Interviewer: One helical arginine on the target, a competence protein, meets a cluster of acidic and polar side chains from our 75-residue helical minibinder.

The target sequence is: MAGEESAPRLAELFPDSVVAGELLRSRGWTVAVAESCTGGLLGAALTAVPGSSVYVLGGVIAYDNAVKEHLLGVDARLLEQQGAVSEDVAAAMARGAQERLGADVGLGITGVAGPGAEGGKPAGLVFVAITSPGGGRVVRLEGDRGRDRNRANAVVAALRLVVEAP

The starting binder is: NIIQSLIEEVIAIYAEVDKVESPVEEIKNETEDSEDPDSEENKEIIEIAEEILKELREIKKILPKMLKILRQLQQ

This is the structural model for those sequences.
């Protein structure tokens, strides 16, 4: 009874969440997320930090292209021409989250978690985007580490983009 | 505000550690995915990368503690 349990395990899996939260708090920035292959894991990682309601506004799990289009405003032509797993769609998802939820920072993740390829794109190919008052950036992840690891690596990349935001 | 400036500095240090950690992680992963990850040379590369990652992660455990202290000093 006297002993306290360790910190929540989700925050232990994504320790960058604490520092990302400190950056958002220090800048007075709010964040919104748009997730596809990560299925809500980024939102979970951010909200694992106690007090995160100060900076996390919410997000969209845009697993279907129709959701990317209708809720995030991703251009249908872009989805048709480049497919959902592309740099431009990730950037559009980040902007969509930022604009539609009214956040200072938008994060967008789209990719192939696996197993196996989708639409001619290999498992492990993931694009992670940030839009912030300091500017926008997209990073490309490659290499199939398995479905769960590919998803976790995408979340880590998004958190690092926040920590590194100018 | 001195405290706010120090918070930003600690976050910047954390970001710099991430920038070192990422390529070390990549070297480890690429070596593990190579055609002969079990060769003596590749085993040694993986082991060294793991040792470096361990030390970087220890540094990253300290920095959030410093952020907590700085936040308490603000009020």
């Amino acid at each position: 009874m006297a002993g306290e349990e360790s910190a929540p395990r989700l925050a232990e899996l994504f320790p960058d969440s604490v520092v990302a939260g400190e950056l958002l708090r220090s800048r007075g920035w709010t964040v919104a997320v748009a997730e596809s292959c990560t299925g809500g894991l980024l939102g979970a990682a951010l909200t694992a930090v106690p007090g995160s309601s100060v900076y996390v506004l919410g997000g969209v799990i845009a697993y279907d292209n129709a959701v990317k289009e209708h809720l995030l405003g991703v251009d249908a032509r872009l989805l048709e021409q480049q497919g959902a797993v592309s740099e431009d769609v990730a950037a559009a998802m980040a902007r969509g989250a930022q604009e539609r939820l009214g956040a200072d920072v938008g994060l967008g993740i789209t990719g192939v978690a696996g197993p196996g390829a989708e639409g001619g794109k290999p498992a492990g190919l993931v694009f992670v985007a940030i839009t912030s008052p300091g500017g926008g950036r997209v990073v490309r992840l490659e290499g199939d580490r398995g479905r769960d690891r590919n998803r976790a690596n995408a979340v880590v990349a998004a958190l690092r983009l926040v920590v590194e935001a100018p | 505000n001195i405290i706010q400036s120090l918070i930003e500095e600690v976050i910047a240090i954390y970001a710099e550690v991430d920038k070192v950690e990422s390529p070390v992680e990549e070297i480890k992963n690429e070596t593990e995915d190579s055609e002969d990850p079990d060769s003596e040379e590749n085993k040694e590369i993986i082991e060294i990368a793991e040792e470096i990652l361990k030390e970087l992660r220890e540094i990253k455990k300290i920095l959030p503690k410093m952020l907590k202290i700085l936040r308490q000093l603000q009020q």

Designer: That is the target's Arg160. The site also includes a hydrophobic patch around Val19, bordered by Asp16, Glu22 and Arg27, and a loop carrying Arg145. Every structure and binding effect we discuss is computed rather than measured.

Interviewer: In the binder's first helix, Tyr14 hydrogen-bonds to the target's Asp16 and rests against it and Val19. Which way does predicted affinity move with Y14D?

Designer: Sharply downward, and no reliable bound arrangement emerges. Aspartate probably leaves Val19 uncovered while bringing a negative charge near Asp16.

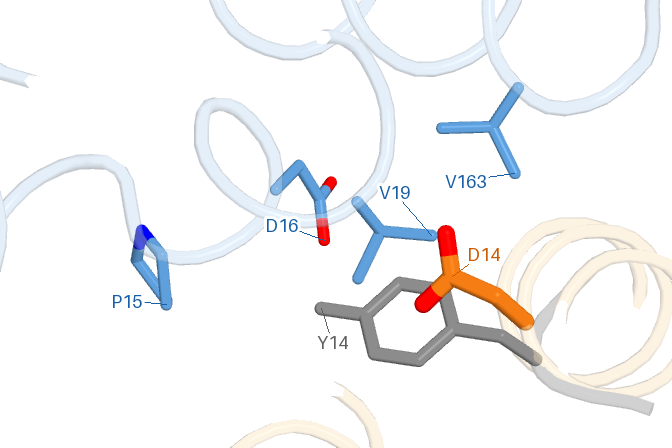
Y14D overlaid on the earlier pose, with the old side chain gray, the new one orange, and target residues Pro15, Asp16, Val19 and Val163 blue. Throughout, dashed lines are the polar contacts of just the one model drawn; the text goes by what most predictions agree on, which may be fewer bonds.

Interviewer: The binder's Glu8 hydrogen-bonds to the target's Ser26 and forms a salt bridge with Arg27. Is E8K predicted to be the better binder?

Designer: No, far worse, with no dependable placement. Reversing the charge likely turns attraction to Arg27 into repulsion.

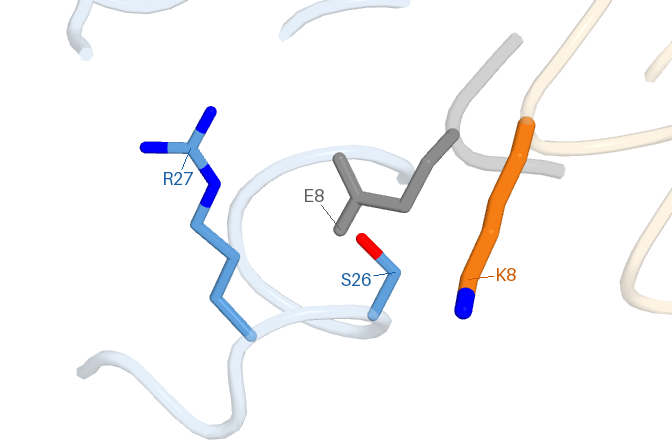
E8K beside target residues Ser26 and Arg27.

Interviewer: Does Y14E, replacing the tyrosine against the target's Asp16 and Val19, strengthen or weaken the modelled complex?

Designer: It weakens it greatly, leaving the pose uncertain. Glutamate reaches farther than aspartate, but presumably shares its problems: a negative charge and no ring.

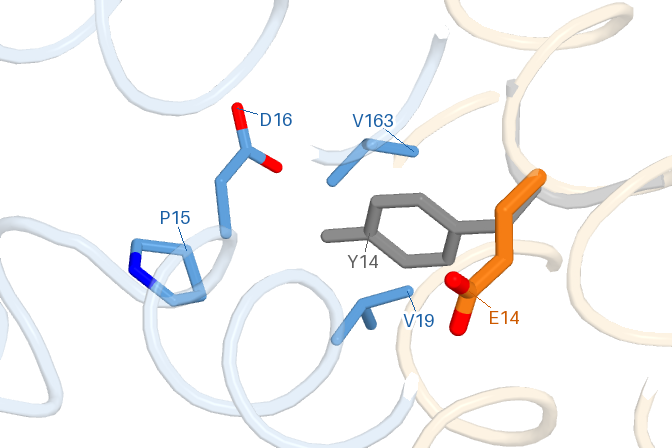
Y14E overlaid on the earlier pose, near target residues Asp16 and Val19.

Interviewer: The binder's Asp18 lies against the target's Arg160 in a salt bridge, with the target's Asp16 nearby. Does D18N weaken the interaction?

Designer: No, the predicted interaction tightens greatly, and this becomes the best design so far. Asn18 still lies against Arg160, without the salt bridge. Asparagine is similar in size but neutral, so relief from repulsion with Asp16 may outweigh the lost attraction.

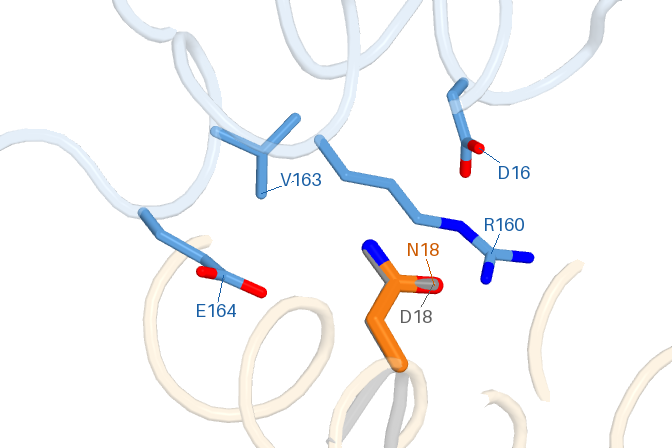
D18N among target residues Asp16, Arg160, Val163 and Glu164.

Interviewer: With Asn18 carried forward, Y14R puts a positive charge where tyrosine meets the target's Asp16 and Val19. Does binding survive intact?

Designer: No, it is predicted to weaken severely, with no trustworthy pose. Complementing Asp16's charge apparently cannot make up for the ring's shape and packing.

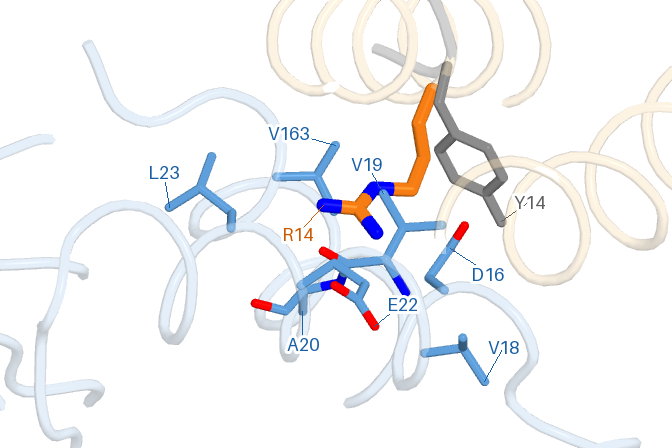
Y14R overlaid on the earlier pose, near target residues Asp16, Val19, Glu22 and Leu23.

Interviewer: The binder's Asn29 now touches and hydrogen-bonds to the target's Arg145, while Leu67, in the second helix, contacts the target's Val19 and Glu22. Is predicted binding better after N29D+L67Y?

Designer: No, it is much worse, and the binder cannot be placed reliably. Tyrosine might crowd the space leucine fills, but the replacements' effects cannot be separated.

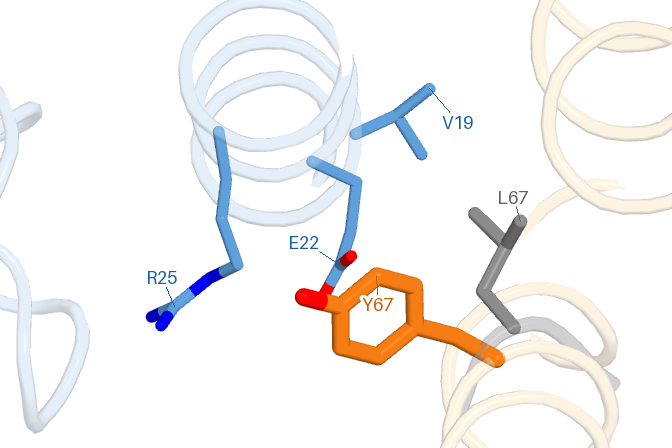
L67Y overlaid on the earlier pose, near target residues Val19, Glu22 and Arg25.

Interviewer: N29F+P64I replaces that same asparagine and a second-helix proline that only grazes the target's Val18 and Val19. Which way does affinity move?

Designer: Upward in the prediction, making this the best design so far. Phe29 rests against the target's Arg145, and Ile64 covers its Pro15, Val18 and Val19, although the binder's Asp33 loses its salt bridge to Arg145. Fuller hydrophobic packing and removing proline from a helix could both help, but neither replacement can claim the gain alone.

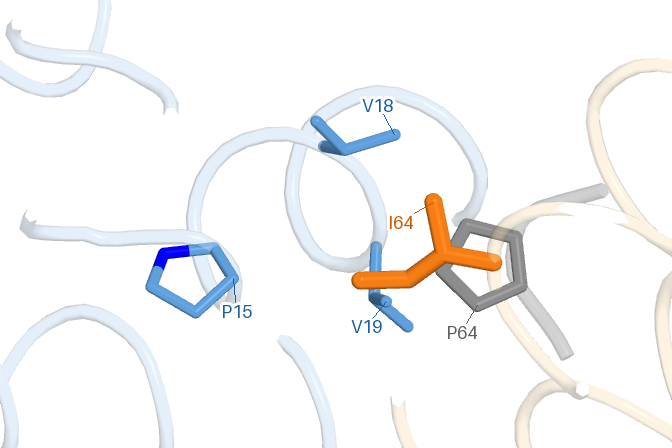
P64I beside target residues Pro15, Val18 and Val19.

Interviewer: We keep both, alongside Asn18. E8F replaces the glutamate paired with the target's Ser26 and Arg27. Is this variant predicted to bind better?

Designer: No, far worse, with no convincing pose. Phenylalanine can supply neither the hydrogen bond nor the salt bridge, and its bulk may suit this polar spot poorly.

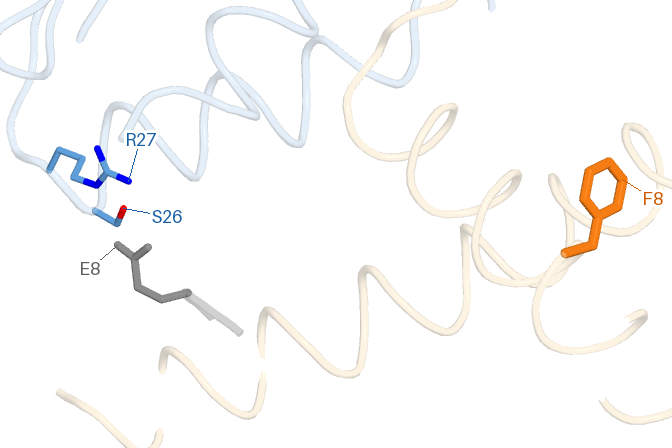
E8F overlaid on the earlier pose, near target residues Ser26 and Arg27.

Interviewer: E8K+K60R changes that glutamate and the binder's Lys60, which forms a salt bridge with the target's Asp16 near Arg160. Does this strengthen or weaken the complex?

Designer: It greatly weakens the modelled complex. The binder shifts: Lys8 has no stable partner, Arg60 merely brushes the target's Gly102, and the binder's Ser22 loses its hydrogen bond to Arg160. E8K was damaging alone and could explain this, so the effect of K60R remains open.

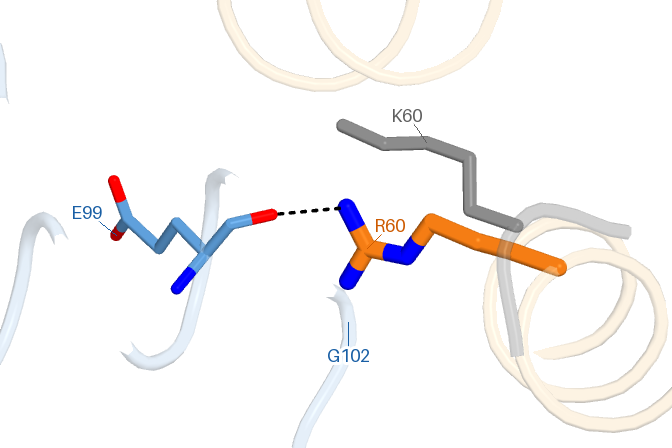
K60R near target residues Glu99 and Gly102, with the old binder overlaid on the new pose.

Interviewer: The binder's Gln4 leans on the target's Ser26, and its Glu25 now only skims the target's Arg160. Does Q4K+E25Y weaken the interaction?

Designer: Yes, severely in the prediction, and the pose becomes unreliable. Those modest original contacts do not explain so large a loss.

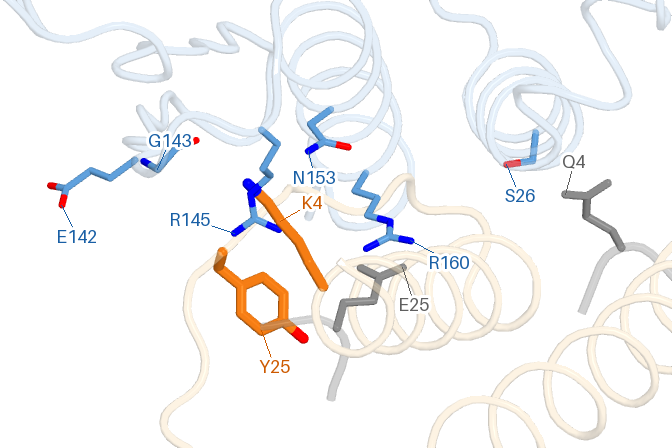
Q4K+E25Y overlaid on the earlier pose, with target residues including Ser26, Arg145 and Arg160.

Interviewer: The binder's Asn18 and Phe29 lie against the target's Arg160 and Arg145, respectively. Does binding survive N18A+F29D intact?

Designer: No, it is predicted to weaken. Both positions keep those contacts, Asp29 adds salt bridges to the target's Arg145 and Arg149, and the binder's Asp33 regains its bridge to Arg145. Losing the ring, the amide or both may cost more than these bridges return, since charged groups must shed water to pair.

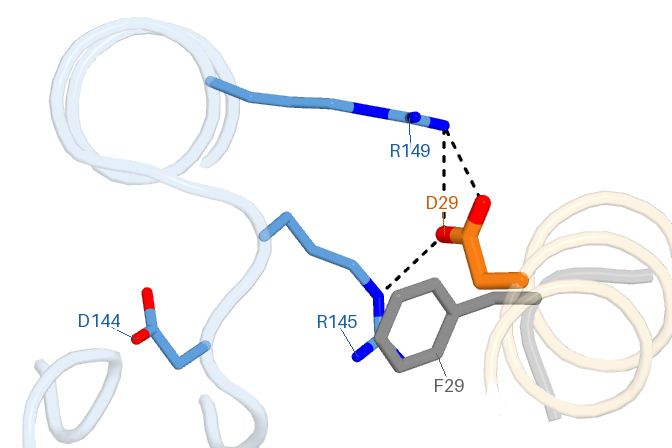
F29D beside target residues Asp144, Arg145 and Arg149.

Interviewer: Y14Q offers a neutral amide where tyrosine contacts the target's Asp16 and Val19. Is predicted binding better, or not?

Designer: It is much worse. Gln14 keeps the hydrogen bond to Asp16 and touches the target's Val19 and Val163. The binder's Glu8 settles against the target's Ser26, but its Ile64 loses Val19. The hydrogen bond alone seems insufficient without the ring.

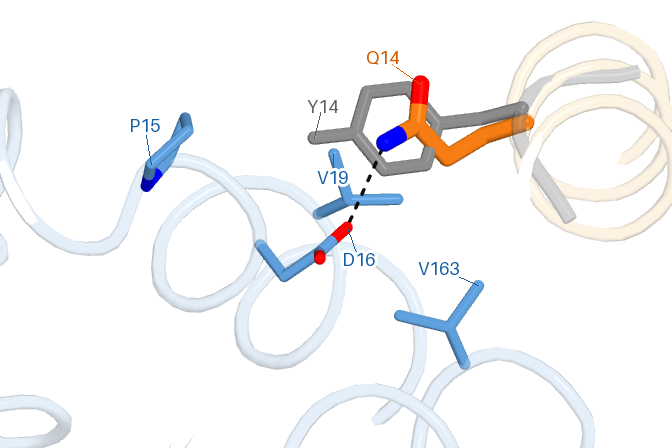
Y14Q among target residues Pro15, Asp16, Val19 and Val163.

Interviewer: Y14H puts a smaller ring in that same spot by the target's Asp16 and Val19. Does it strengthen or weaken the complex?

Designer: It weakens the predicted complex, though less drastically. His14 keeps contact with Val19 but loses the hydrogen bond. Taken with glutamine, this suggests that tyrosine's value lies in combining aromatic packing with a hydroxyl that reaches Asp16.

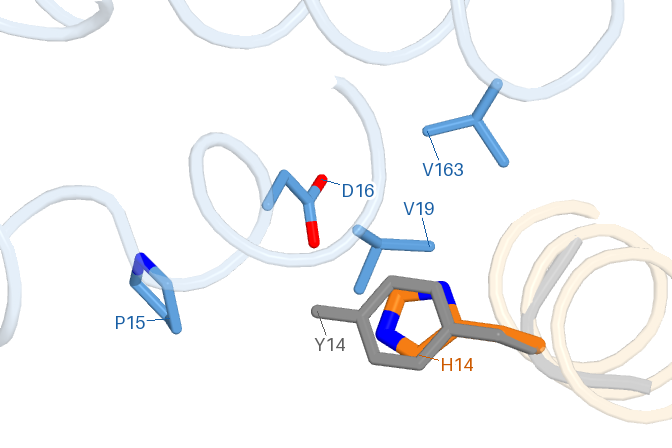
Y14H among target residues Pro15, Asp16, Val19 and Val163.

Interviewer: The binder's Ile27 has no lasting target contact, while Ile64 covers the target's Pro15, Val18 and Val19. Does I27L+I64Y weaken the interaction?

Designer: Yes, the computed interaction weakens. Leu27 also lacks a partner, and Tyr64 retains only Val18. The binder's Leu67 loses the target's Glu22, although its Ala15 gains the target's Val163 and Glu164, and its Lys19 also meets Glu164. Tyrosine probably fits the patch less well, but an effect of Leu27 cannot be excluded.

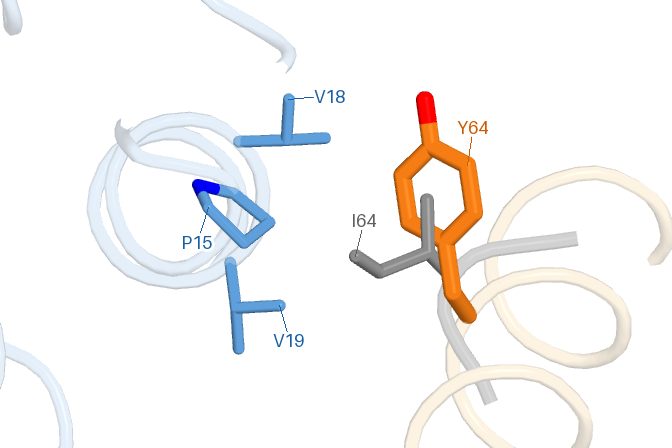
I64Y beside target residues Pro15, Val18 and Val19.

Interviewer: F29Y adds a hydroxyl to the ring resting on the target's Arg145. Does binding survive intact?

Designer: Yes, predicted binding is about the same, so Phe29 stays. Tyr29 keeps the Arg145 contact and hydrogen-bonds to the backbone of the target's Asp144. The binder's Asn18 gains a hydrogen bond to the target's Arg160, while Ile64 loses the target's Pro15. These changes may offset one another.

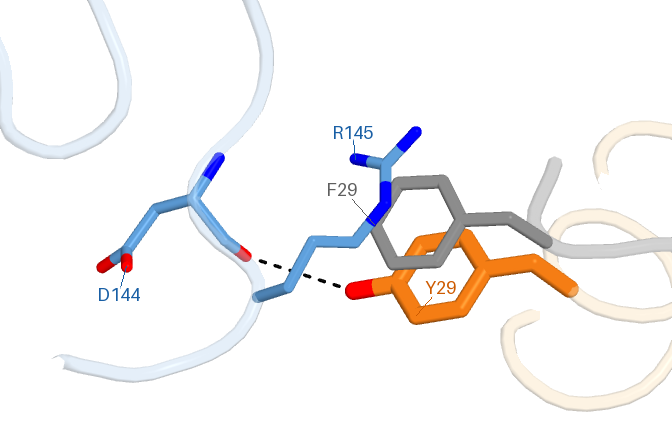
F29Y beside target residues Asp144 and Arg145.

Interviewer: E8A+N18D removes the glutamate paired with the target's Ser26 and Arg27, and replaces the asparagine against its Arg160. Which way does predicted affinity move?

Designer: Downward. Ala8 makes no persistent contact, and Asp18 recovers the salt bridge to Arg160 but again sits near the target's Asp16. Lost polar contacts and renewed repulsion could both contribute. The drop is milder than the earlier gain from D18N would suggest, so these effects may not simply add.

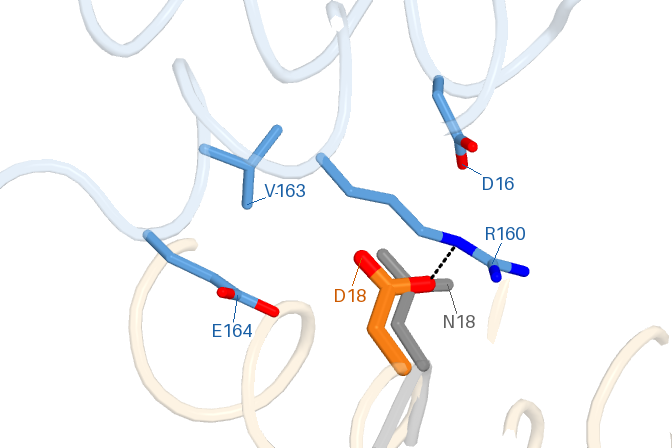
N18D among target residues Asp16, Arg160, Val163 and Glu164.

Interviewer: The binder's Ile11 nestles against the target's Val19, Glu22 and Leu23, one turn from the tyrosine on Asp16 and Val19. Is binding better after I11L+Y14L?

Designer: No, it is predicted to be far worse. Leu11 keeps Glu22 and Leu23 but loses Val19, and Leu14 touches only Val19. The binder's Leu67 also loses Val19 and its Glu8 loses the salt bridge, although Gln4 gains a hydrogen bond to the target's Ser26. Shape appears to matter beyond hydrophobicity, but losing tyrosine could account for the drop by itself.

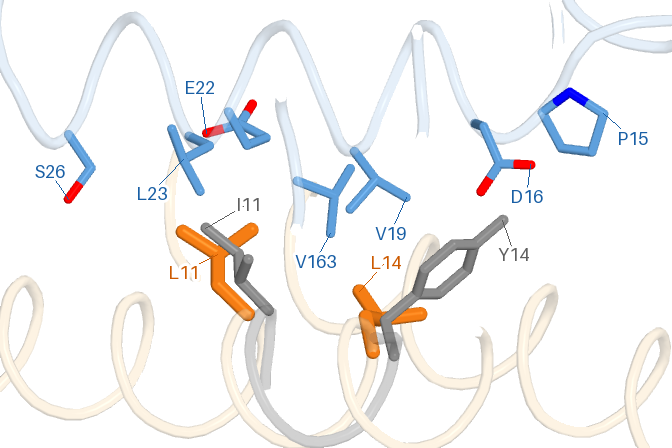
I11L+Y14L with target residues including Asp16, Val19, Glu22 and Leu23.

Interviewer: The binder's Arg71 forms a salt bridge with the target's Glu22 and lies against its similarly charged Arg25. Is R71S predicted to be the better binder?

Designer: No, it is predicted to be comparable, so Arg71 stays. Ser71 hydrogen-bonds to Glu22. Giving up the salt bridge may be balanced by that bond and by less repulsion from Arg25.

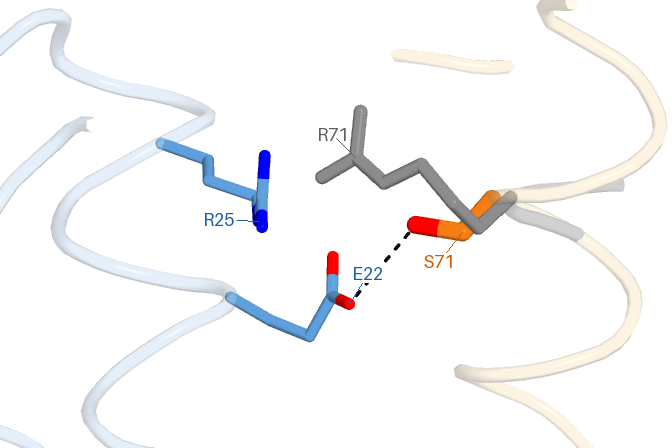
R71S beside target residues Glu22 and Arg25.

Interviewer: Which design is best overall?

Designer: The one carrying D18N+N29F+P64I. It is predicted to bind far better than the starting design, with a confidently modelled interface.

Its sequence is: NIIQSLIEEVIAIYAEVNKVESPVEEIKFETEDSEDPDSEENKEIIEIAEEILKELREIKKILIKMLKILRQLQQ

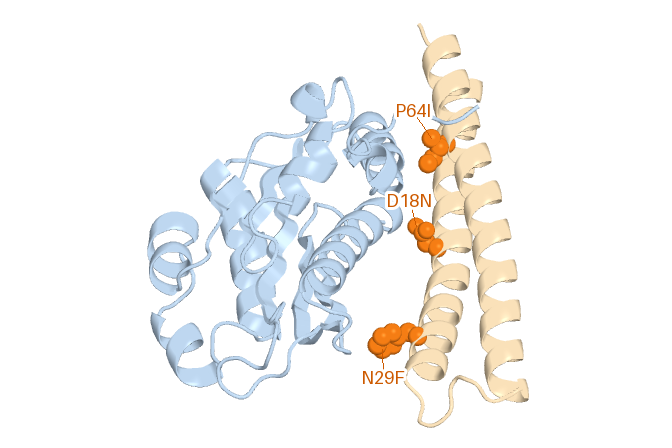
The whole final complex, with the target pale blue, the binder pale orange, and the side chains changed by D18N+N29F+P64I as orange spheres.

Interviewer: What does this target want from a binder?

Designer: The predictions favor hydrophobic cover over the target's Val19, supplied by the binder's Ile11, Tyr14, Ile64 and Leu67. Tyr14 has the strongest support, apparently because it provides both a ring and a hydrogen bond to the target's Asp16. The others were changed only in pairs, so their individual importance is less certain.

Around that patch, they favor glutamate at binder position 8, facing the target's Ser26 and Arg27, and neutral asparagine at 18, near its Asp16 and Arg160. Phenylalanine or tyrosine at 29 suits the target's Arg145, while 71 accepts arginine or serine.

They argue against replacing the binder's Tyr14, putting lysine or phenylalanine at 8, or restoring the negative charge at 18, and more tentatively against tyrosine at 64 or 67. An added salt bridge is no guarantee of better predicted binding here, so weigh it against the neighboring charges and the packing it replaces.